A binder at this site has to cover greasy side chains while also satisfying the polar groups among them. The target, a DUF3846 domain-containing protein from Micrococcaceae, offers a patch of valine, leucine and tryptophan, flanked by a lysine and by loops rich in hydroxyls and backbone hydrogen-bonding groups. All structures and outcomes here come from computation, not from experiment.

Target sequence: MGRTAVISAILIPADEETPISLIDIDGLRDMQRAVGGLIEVMDIDRPDATLVINEEGKLISLPMNRRATLACWTHLSRWRGMDALLGDVIIVGRPNDDGDTTSVPDELVNLFFHTETYRIEVTTISDPDTWSGNQRRFTDVWEAYNAGQVLAHKWALVDDVRVVPA

Starting design, a 76-residue minibinder: SNPLLLITNEEFFQHVDVIEKQLPELAKIIEEGKTDEEWQERIRAVFEKQGVDVSGYSPEKMQGVVELVKQAVAHQ

Here is the predicted structure of the unmutated complex.
């Protein structure tokens, strides 16, 4: 009963010329190999998931990961505009009741690997529970994330931002 | 008492689109105006010329639109 299962994770390399991929992770050593060192975790929302990063990324001067930073700032809005993420990043699921890491949620797999067109929705401080969008569409999820962050930075009325399949 | 709160989530995008397209004219209106009523009247005219019907907006709701414009001008 002490053996953890192999899980699925999304790898977001810091090198933007390297495509994101779905990888298998078997235990802590695979996570450490994926990020290049000892791990630090950051929980994100919508859906519940966990980002795994190198805990020493600043110390060893790992490159900024623009794609993972945009995703982090979008899926964890209270972190918006905070420190950028450094180095290669993986996304996994939140721990289960036994404390074991779980596979990345299917919603994120579908968003990143099975969606051709994206749109942006926002909530505002006047109604933070209602998502609204416009007719703008994207074929690149990272451009959609960036456009959402631009809206949130520019307009004080914007409370939260999300990227969804169009 | 925050007039921005009168702008609905759906109206937000419609208003942002007008403001970004017409920012030079709107910036001039903000710079030249001296009263909320003057800003409201001139900005209402810009929105209606662009096909966004604000004729039913109360003065308080129109002040919410003025505050969006001021925010955009401050960020340019």
């Amino acid at each position: 009963m002490g053996r953890t299962a192999v899980i699925s994770a999304i790898l977001i390399p810091a090198d933007e010329e390297t495509p994101i991929s779905l990888i298998d992770i078997d235990g802590l050593r695979d996570m450490q190999r994926a990020v290049g060192g000892l791990i630090e975790v950051m929980d994100i929302d919508r859906p519940d998931a966990t980002l795994v990063i190198n805990e020493e990324g600043k110390l060893i001067s790992l490159p900024m990961n623009r794609r993972a930073t945009l995703a982090c700032w979008t899926h964890l809005s209270r972190w918006r505009g905070m420190d950028a993420l450094l180095g290669d990043v993986i996304i996994v699921g939140r721990p289960n009741d036994d404390g074991d890491t779980t596979s990345v949620p299917d919603e994120l797999v579908n968003l990143f690997f099975h969606t051709e067109t994206y749109r942006i929705e926002v909530t505002t401080i006047s109604d933070p529970d209602t998502w609204s969008g416009n007719q703008r569409r994207f074929t690149d999820v990272w451009e959609a994330y960036n456009a959402g962050q631009v809206l949130a930075h520019k307009w004080a009325l914007v409370d939260d931002v999300r990227v969804v399949p169009a | 008492s925050n007039p921005l709160l009168l702008i609905t989530n759906e109206e937000f995008f419609q208003h942002v689109d007008v403001i970004e397209k017409q920012l030079p004219e709107l910036a001039k209106i903000i710079e030249e105006g001296k009263t909320d009523e003057e800003w409201q009247e001139r900005i209402r005219a810009v929105f209606e010329k662009q096909g966004v019907d604000v004729s039913g907006y109360s003065p308080e709701k129109m002040q919410g639109v003025v505050e969006l414009v001021k925010q955009a001008v401050a960020h340019q």

Residues numbered 120 and above belong to the target, and lower numbers to the binder. The binder meets the site with its N-terminal loop and its first and third helices. Each round edits the parent sequence, meaning the best design so far, and is judged against it.

Round 1 puts phenylalanine in place of Asn9 and tyrosine in place of Phe12, both in the first helix. Asn9 hydrogen-bonds to Thr124 and the backbone of Asp127 and Thr130, while Phe12 lies against Val122, Thr124, Trp155, Leu157 and Val158. Predicted binding is severely impaired, and the model cannot place the binder reliably. Either edit could be responsible: one removes a polar anchor, and the other brings a hydroxyl into greasy surroundings.

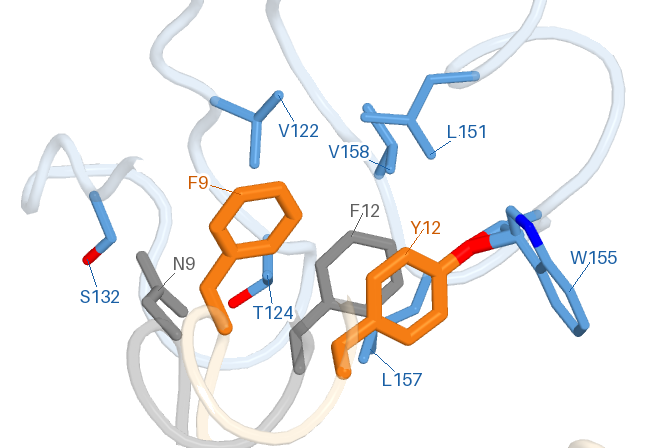
Phenylalanine in place of Asn9 and tyrosine in place of Phe12 near Thr124 and Trp155, with old side chains gray, new ones orange and target residues blue. Throughout, dashed lines are the polar contacts of just the one model drawn; the text counts only contacts that most of the models share.

Round 2 tries aspartate in place of Glu10, which grazes Ser132, and asparagine in place of Val16, which rests on Trp155. The modelled hold on the target is far looser, with no dependable bound structure. A polar amide is probably a poor cover for the tryptophan ring, though the edits are not tested apart.

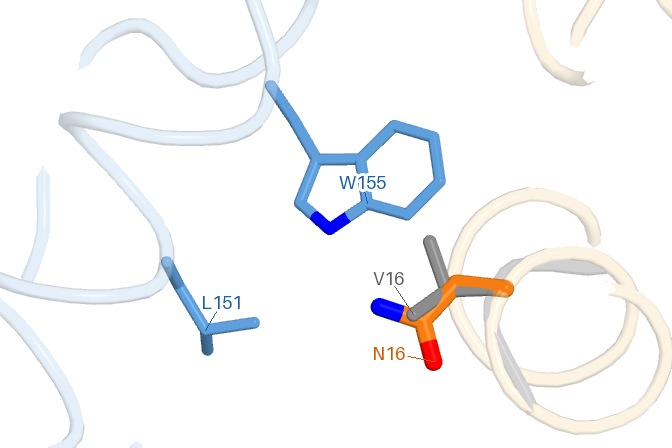
Asparagine in place of Val16, with the target's Leu151 and Trp155.

Round 3 has leucine in place of Phe12, the ring in the hydrophobic patch. Bearing this edit, the binder is predicted to bind much less strongly. Leucine only brushes Val122, Thr124, Leu157 and Val158, and misses Trp155. Greasiness alone seems insufficient without the ring's size and shape.

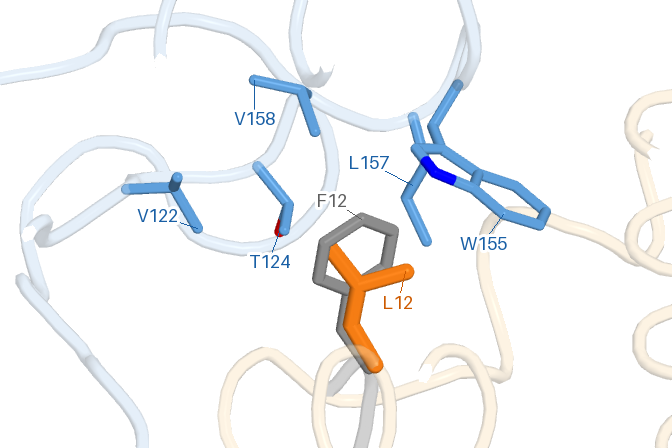
Leucine in place of Phe12, with Val122, Thr124, Trp155, Leu157 and Val158.

Round 4 pairs aspartate in place of Glu10, beside Ser132, with glutamate in place of Gln71, a third-helix residue that leans on Trp155 and hydrogen-bonds to the Ala156 backbone. The computed verdict is a gain, and both edits join the parent sequence. Asp10 still only skims Ser132, while Glu71 keeps glutamine's contacts and also presses against Ala156. A carboxylate may suit that backbone well, but neither edit can claim the credit alone. Since Asp10 is tolerated here, Asn16 becomes the likelier culprit in round 2.

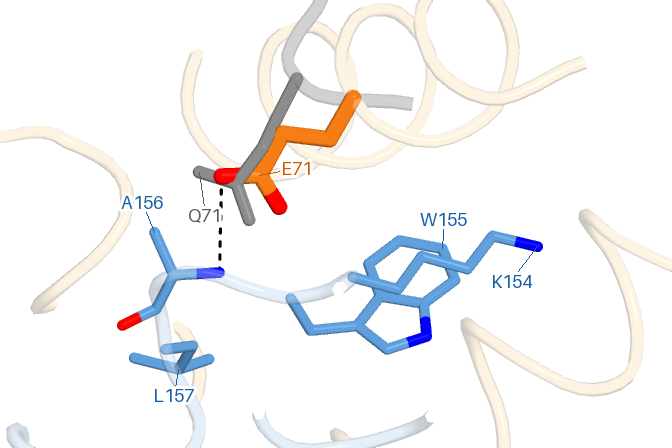
Glutamate in place of Gln71, with Lys154, Trp155, Ala156 and Leu157.

Round 5 places aspartate in place of Glu20 and tryptophan in place of His75. Glu20 forms a salt bridge with Lys154, and His75 lies against the same lysine. With these edits applied, binding is predicted to be enhanced, and both are carried forward. Asp20 keeps the salt bridge, and Trp75 spans His153 as well as Lys154. The broader ring plausibly buries more of the target's helix, although the shorter acid may also contribute.

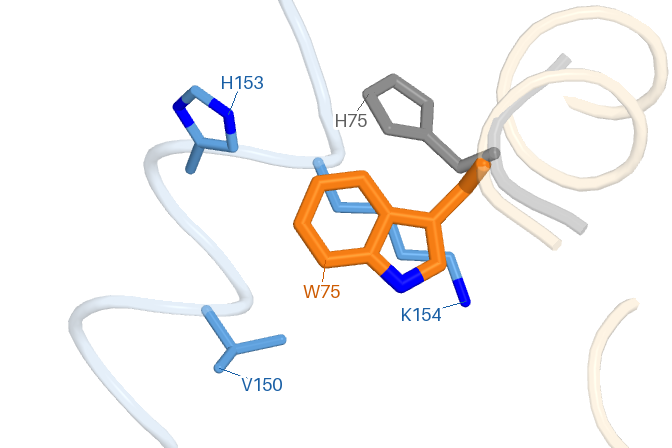
Tryptophan in place of His75, with Val150, His153 and Lys154.

Round 6 combines valine in place of Ile7 with aspartate in place of Glu71. Ile7, in the loop, touches Leu157 and bonds to Ser126 through its backbone, while Glu71 contacts Trp155 and Ala156. Predicted binding moves sharply downward. Val7 retains its contacts, but Asp71 keeps only the hydrogen bond to the Ala156 backbone. Elsewhere, Asn9's backbone loses a bond to Ser132, Asp10 gains one, and Leu68 meets Leu157. The shorter acid's lost packing is a likely, though not isolated, cause.

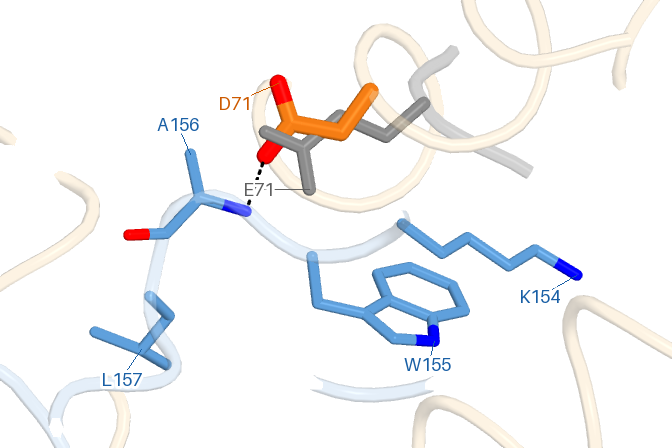
Aspartate in place of Glu71, with Lys154, Trp155, Ala156 and Leu157.

Round 7 tests phenylalanine in place of Leu4, a loop residue in faint contact with Ala156 and Leu157. Modelled binding is greatly impaired. The ring settles against Leu157, and Ser132 again trades its bond with Asn9's backbone for one with Asp10. The loop may be shifting, but these contacts do not explain so large a loss.

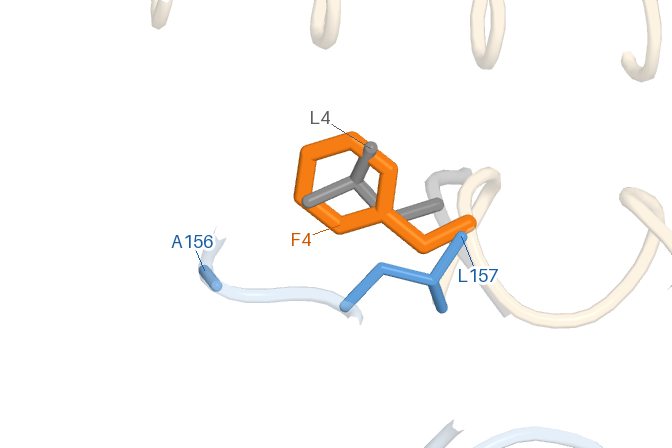
Phenylalanine in place of Leu4, with Ala156 and Leu157.

Round 8 brings isoleucine in place of Leu4, at the edge of Ala156 and Leu157, and tyrosine in place of Leu68, which sits against Trp155 from the third helix. The predicted grip is much looser, and the binder's position becomes uncertain. Tyrosine may be too bulky beside Trp155, but the loop edit could share the blame.

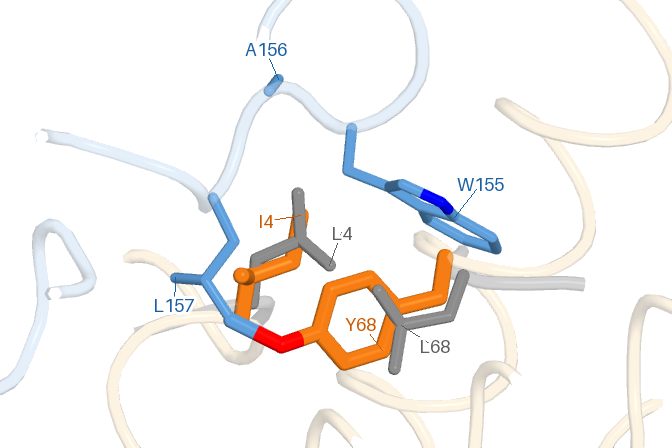
Tyrosine in place of Leu68 and isoleucine in place of Leu4, with Trp155, Ala156 and Leu157.

Round 9 uses serine in place of Ile7 and arginine in place of Phe12, two residues that both contact Leu157. This binder is expected to bind far less strongly, and no trustworthy complex emerges. Both edits remove hydrophobic cover, and arginine would also bring a charge into the patch.

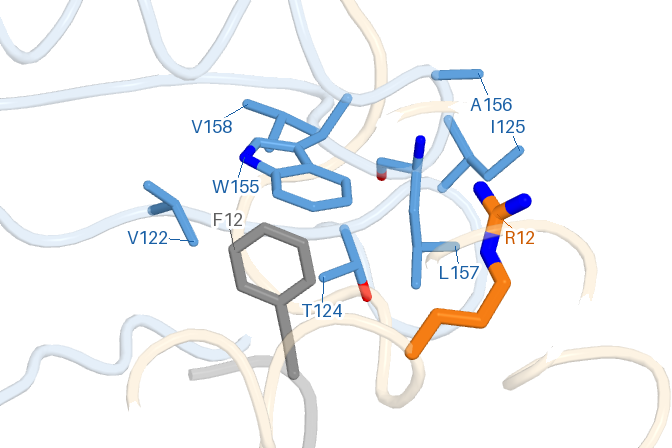
Arginine in place of Phe12, laid onto the earlier design's pose, with Val122, Trp155, Leu157 and Val158.

Round 10 sets glutamate in place of Ala72, a small third-helix residue touching Trp155. The computed verdict is a large loss. Glu72 contacts Trp155 and Lys154 and forms a salt bridge with the lysine, but Asp20 loses its own. The new acid apparently just takes over an existing partner, while putting bulk and charge beside the tryptophan.

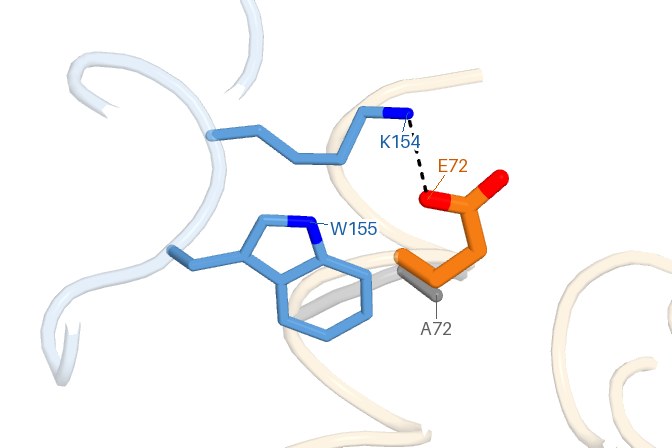
Glutamate in place of Ala72, with Lys154 and Trp155.

Round 11 takes isoleucine in place of Leu4 alone, where leucine brushes Ala156 and Leu157. With this edit, predicted binding is reduced. Isoleucine retains only the light touch on Leu157, too small a change to explain the result clearly. The loss is milder than in round 8, suggesting that Tyr68 adds harm there.

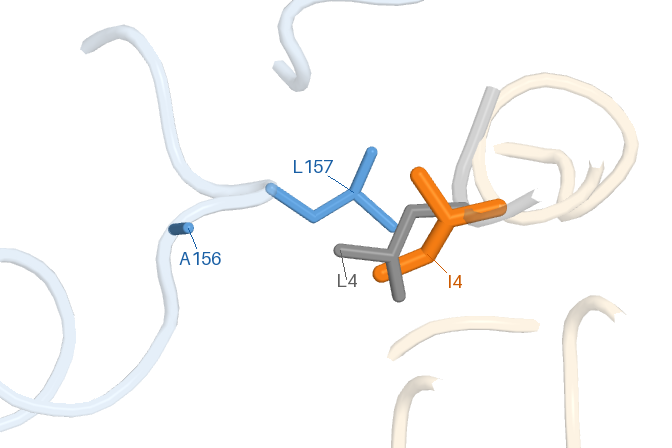
Isoleucine in place of Leu4, with Ala156 and Leu157.

Round 12 joins aspartate in place of Phe12 with lysine in place of Glu71, both of which flank Trp155. The predicted direction is steeply downward, with no reliable docking. Aspartate would be costly to bury in the patch, and lysine cannot accept a hydrogen bond as glutamate can, so either may be at fault.

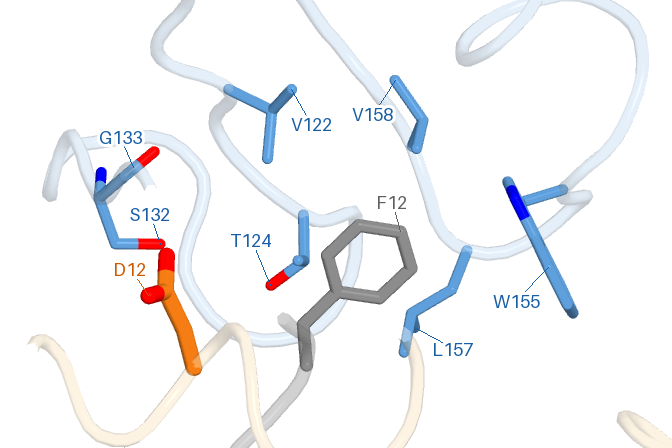
Aspartate in place of Phe12, laid onto the earlier design's pose, with Val122, Thr124, Trp155 and Val158.

Round 13 introduces alanine in place of Leu5, which covers Ile125 and Ser126, and methionine in place of Phe12 in the patch. Computed binding is impaired. Ala5 reaches only Ile125, and Met12 only Leu157 and Val158. Phe13 also loses Leu151, and Asn9 its backbone bond to Ser132. Thinner packing probably accounts for the loss, and flexible methionine may fit better than leucine, although the backgrounds differ.

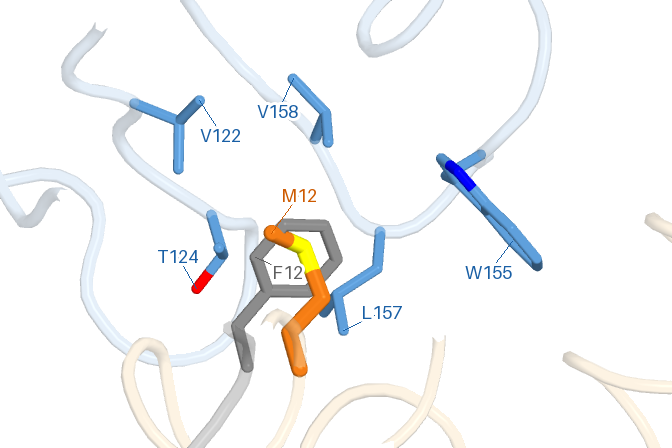
Methionine in place of Phe12, with Val122, Thr124, Trp155, Leu157 and Val158.

Round 14 has isoleucine in place of Leu68 and tyrosine in place of Glu71, both neighbors of Trp155. The modelled hold is far looser, and the binding geometry is unresolved. Tyrosine is unlikely to reproduce the bond to Ala156, and isoleucine's branching may disturb the helix's fit.

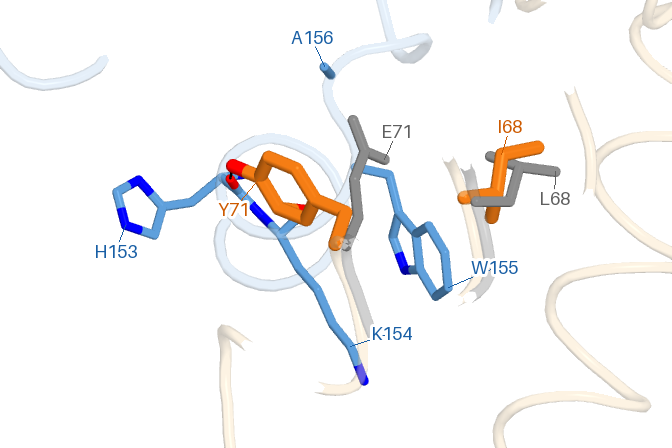
Tyrosine in place of Glu71 and isoleucine in place of Leu68, with Lys154, Trp155 and Ala156.

Round 15 couples isoleucine in place of Leu4 with leucine in place of Glu71, two residues next to Ala156. The binder is predicted to bind much less strongly and finds no convincing position. The drop exceeds that for Ile4 alone, which implicates Leu71, a side chain unable to hydrogen-bond to the target's backbone.

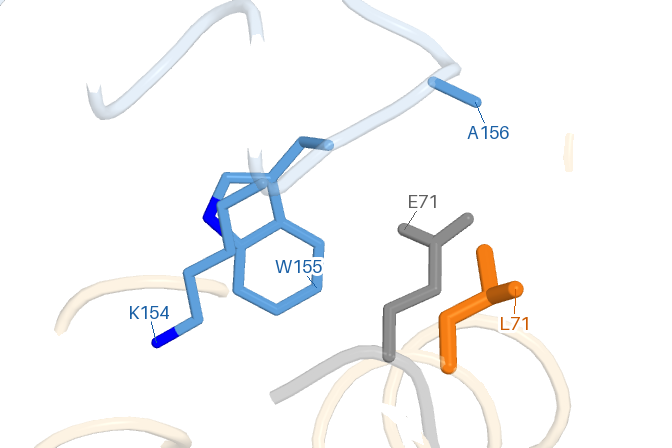
Leucine in place of Glu71, with Lys154, Trp155 and Ala156.

Round 16 tries isoleucine in place of Thr8, a loop residue without lasting target contact, and arginine in place of Glu71, the partner of Ala156. The computed verdict is a heavy loss, with no credible bound arrangement. Exchanging an acceptor for a long, positive donor is the likelier cause, though an effect on the loop cannot be excluded.

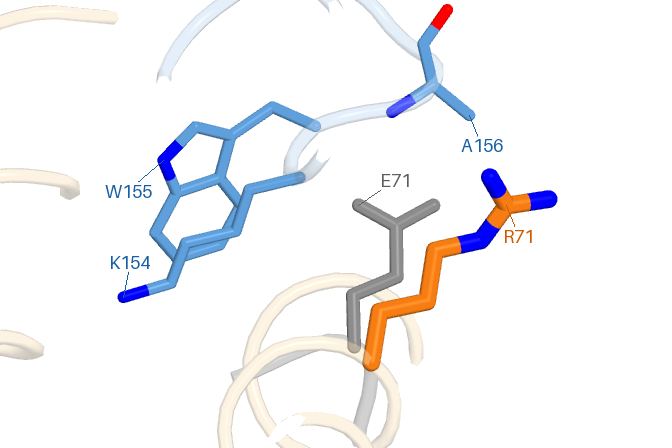
Arginine in place of Glu71, laid onto the earlier design's pose, with Lys154, Trp155 and Ala156.

Round 17 puts serine in place of Asn9. In the parent sequence, this asparagine touches Thr124 and Asp127, bonds to the backbone of Asp127 and Thr130, and bonds to Ser132 through its own backbone. With serine, binding is predicted to be enhanced, and the edit is kept. Ser9 preserves those hydrogen bonds, adds bonds to Thr124's side chain and backbone, and nestles against Asp127 and Thr130, although Phe12 slips off Leu157. The small hydroxyl probably lets the helix sit closer to this polar loop.

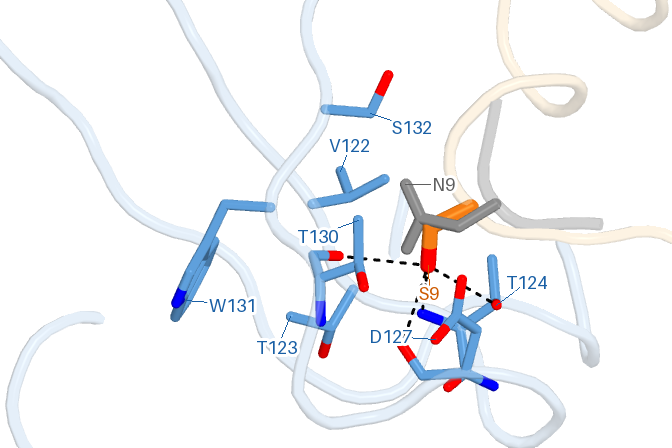
Serine in place of Asn9, with Thr124, Asp127, Thr130 and Ser132.

Round 18 combines leucine in place of Phe13 with lysine in place of Trp75. Phe13 lies across Val122, Ser132, Gly133, Asn134 and Leu151, while Trp75 covers His153 and Lys154. Predicted binding moves downward. Leu13 loses Ser132, and Lys75 loses His153, though it still touches Lys154 and bonds to its backbone. Ser9's backbone bond shifts from Ser132 to Asp127, and Phe12 regains Leu157. Reduced aromatic coverage at either position could explain the decline.

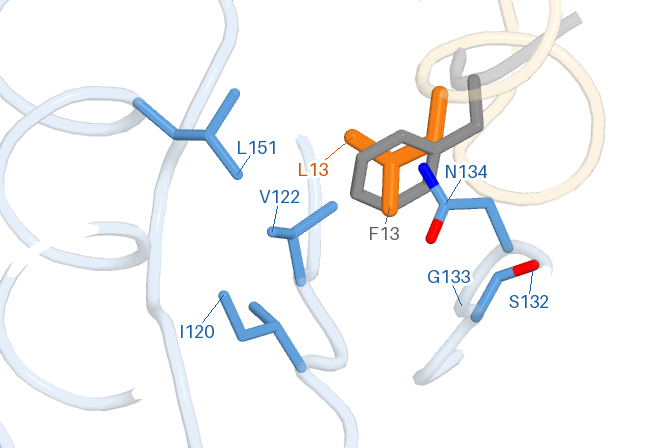
Leucine in place of Phe13, with Val122, Ser132, Gly133, Asn134 and Leu151.

The best design overall is that of round 17, carrying Ser9, Asp10, Asp20, Glu71 and Trp75. It is predicted to bind far better than the start, with a confidently modelled interface in which the unedited Asp17 also hydrogen-bonds to Asn134.

Final design: SNPLLLITSDEFFQHVDVIDKQLPELAKIIEEGKTDEEWQERIRAVFEKQGVDVSGYSPEKMQGVVELVKEAVAWQ

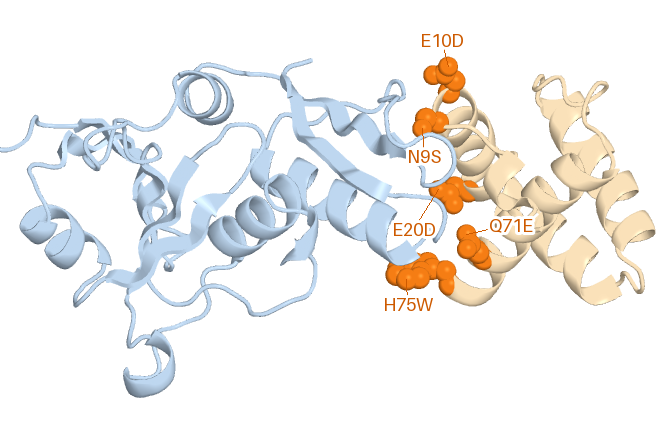
The whole final complex, target pale blue and binder pale orange, with side chains that differ from the start as orange spheres.

The predictions favor a binder that surrounds the target's Trp155 with well-fitted nonpolar groups: phenylalanine at 12, valine at 16, leucine at 68 and alanine at 72, with Phe13 covering the adjoining Val122 and Leu151. Around this core they favor a small hydroxyl at 9 for the Thr124 to Ser132 stretch, and an acid at 20 for Lys154. Position 71 appears to need a hydrogen-bond acceptor long enough to lie along Trp155 while reaching the Ala156 backbone, and position 75 a broad ring over His153 and Lys154. The preferences at 13, 16, 20, 68, 71 and 75 rest on paired edits and are less certain.

The predictions argue against shrinking Phe12, bringing polar or charged groups into the hydrophobic patch, adding an acid at 72 that competes for Lys154, and using short, greasy or positive side chains at 71. They also favor leaving the loop's Leu4, Leu5 and Ile7 alone, since even the lightly touching Leu4 fares better than either replacement tried.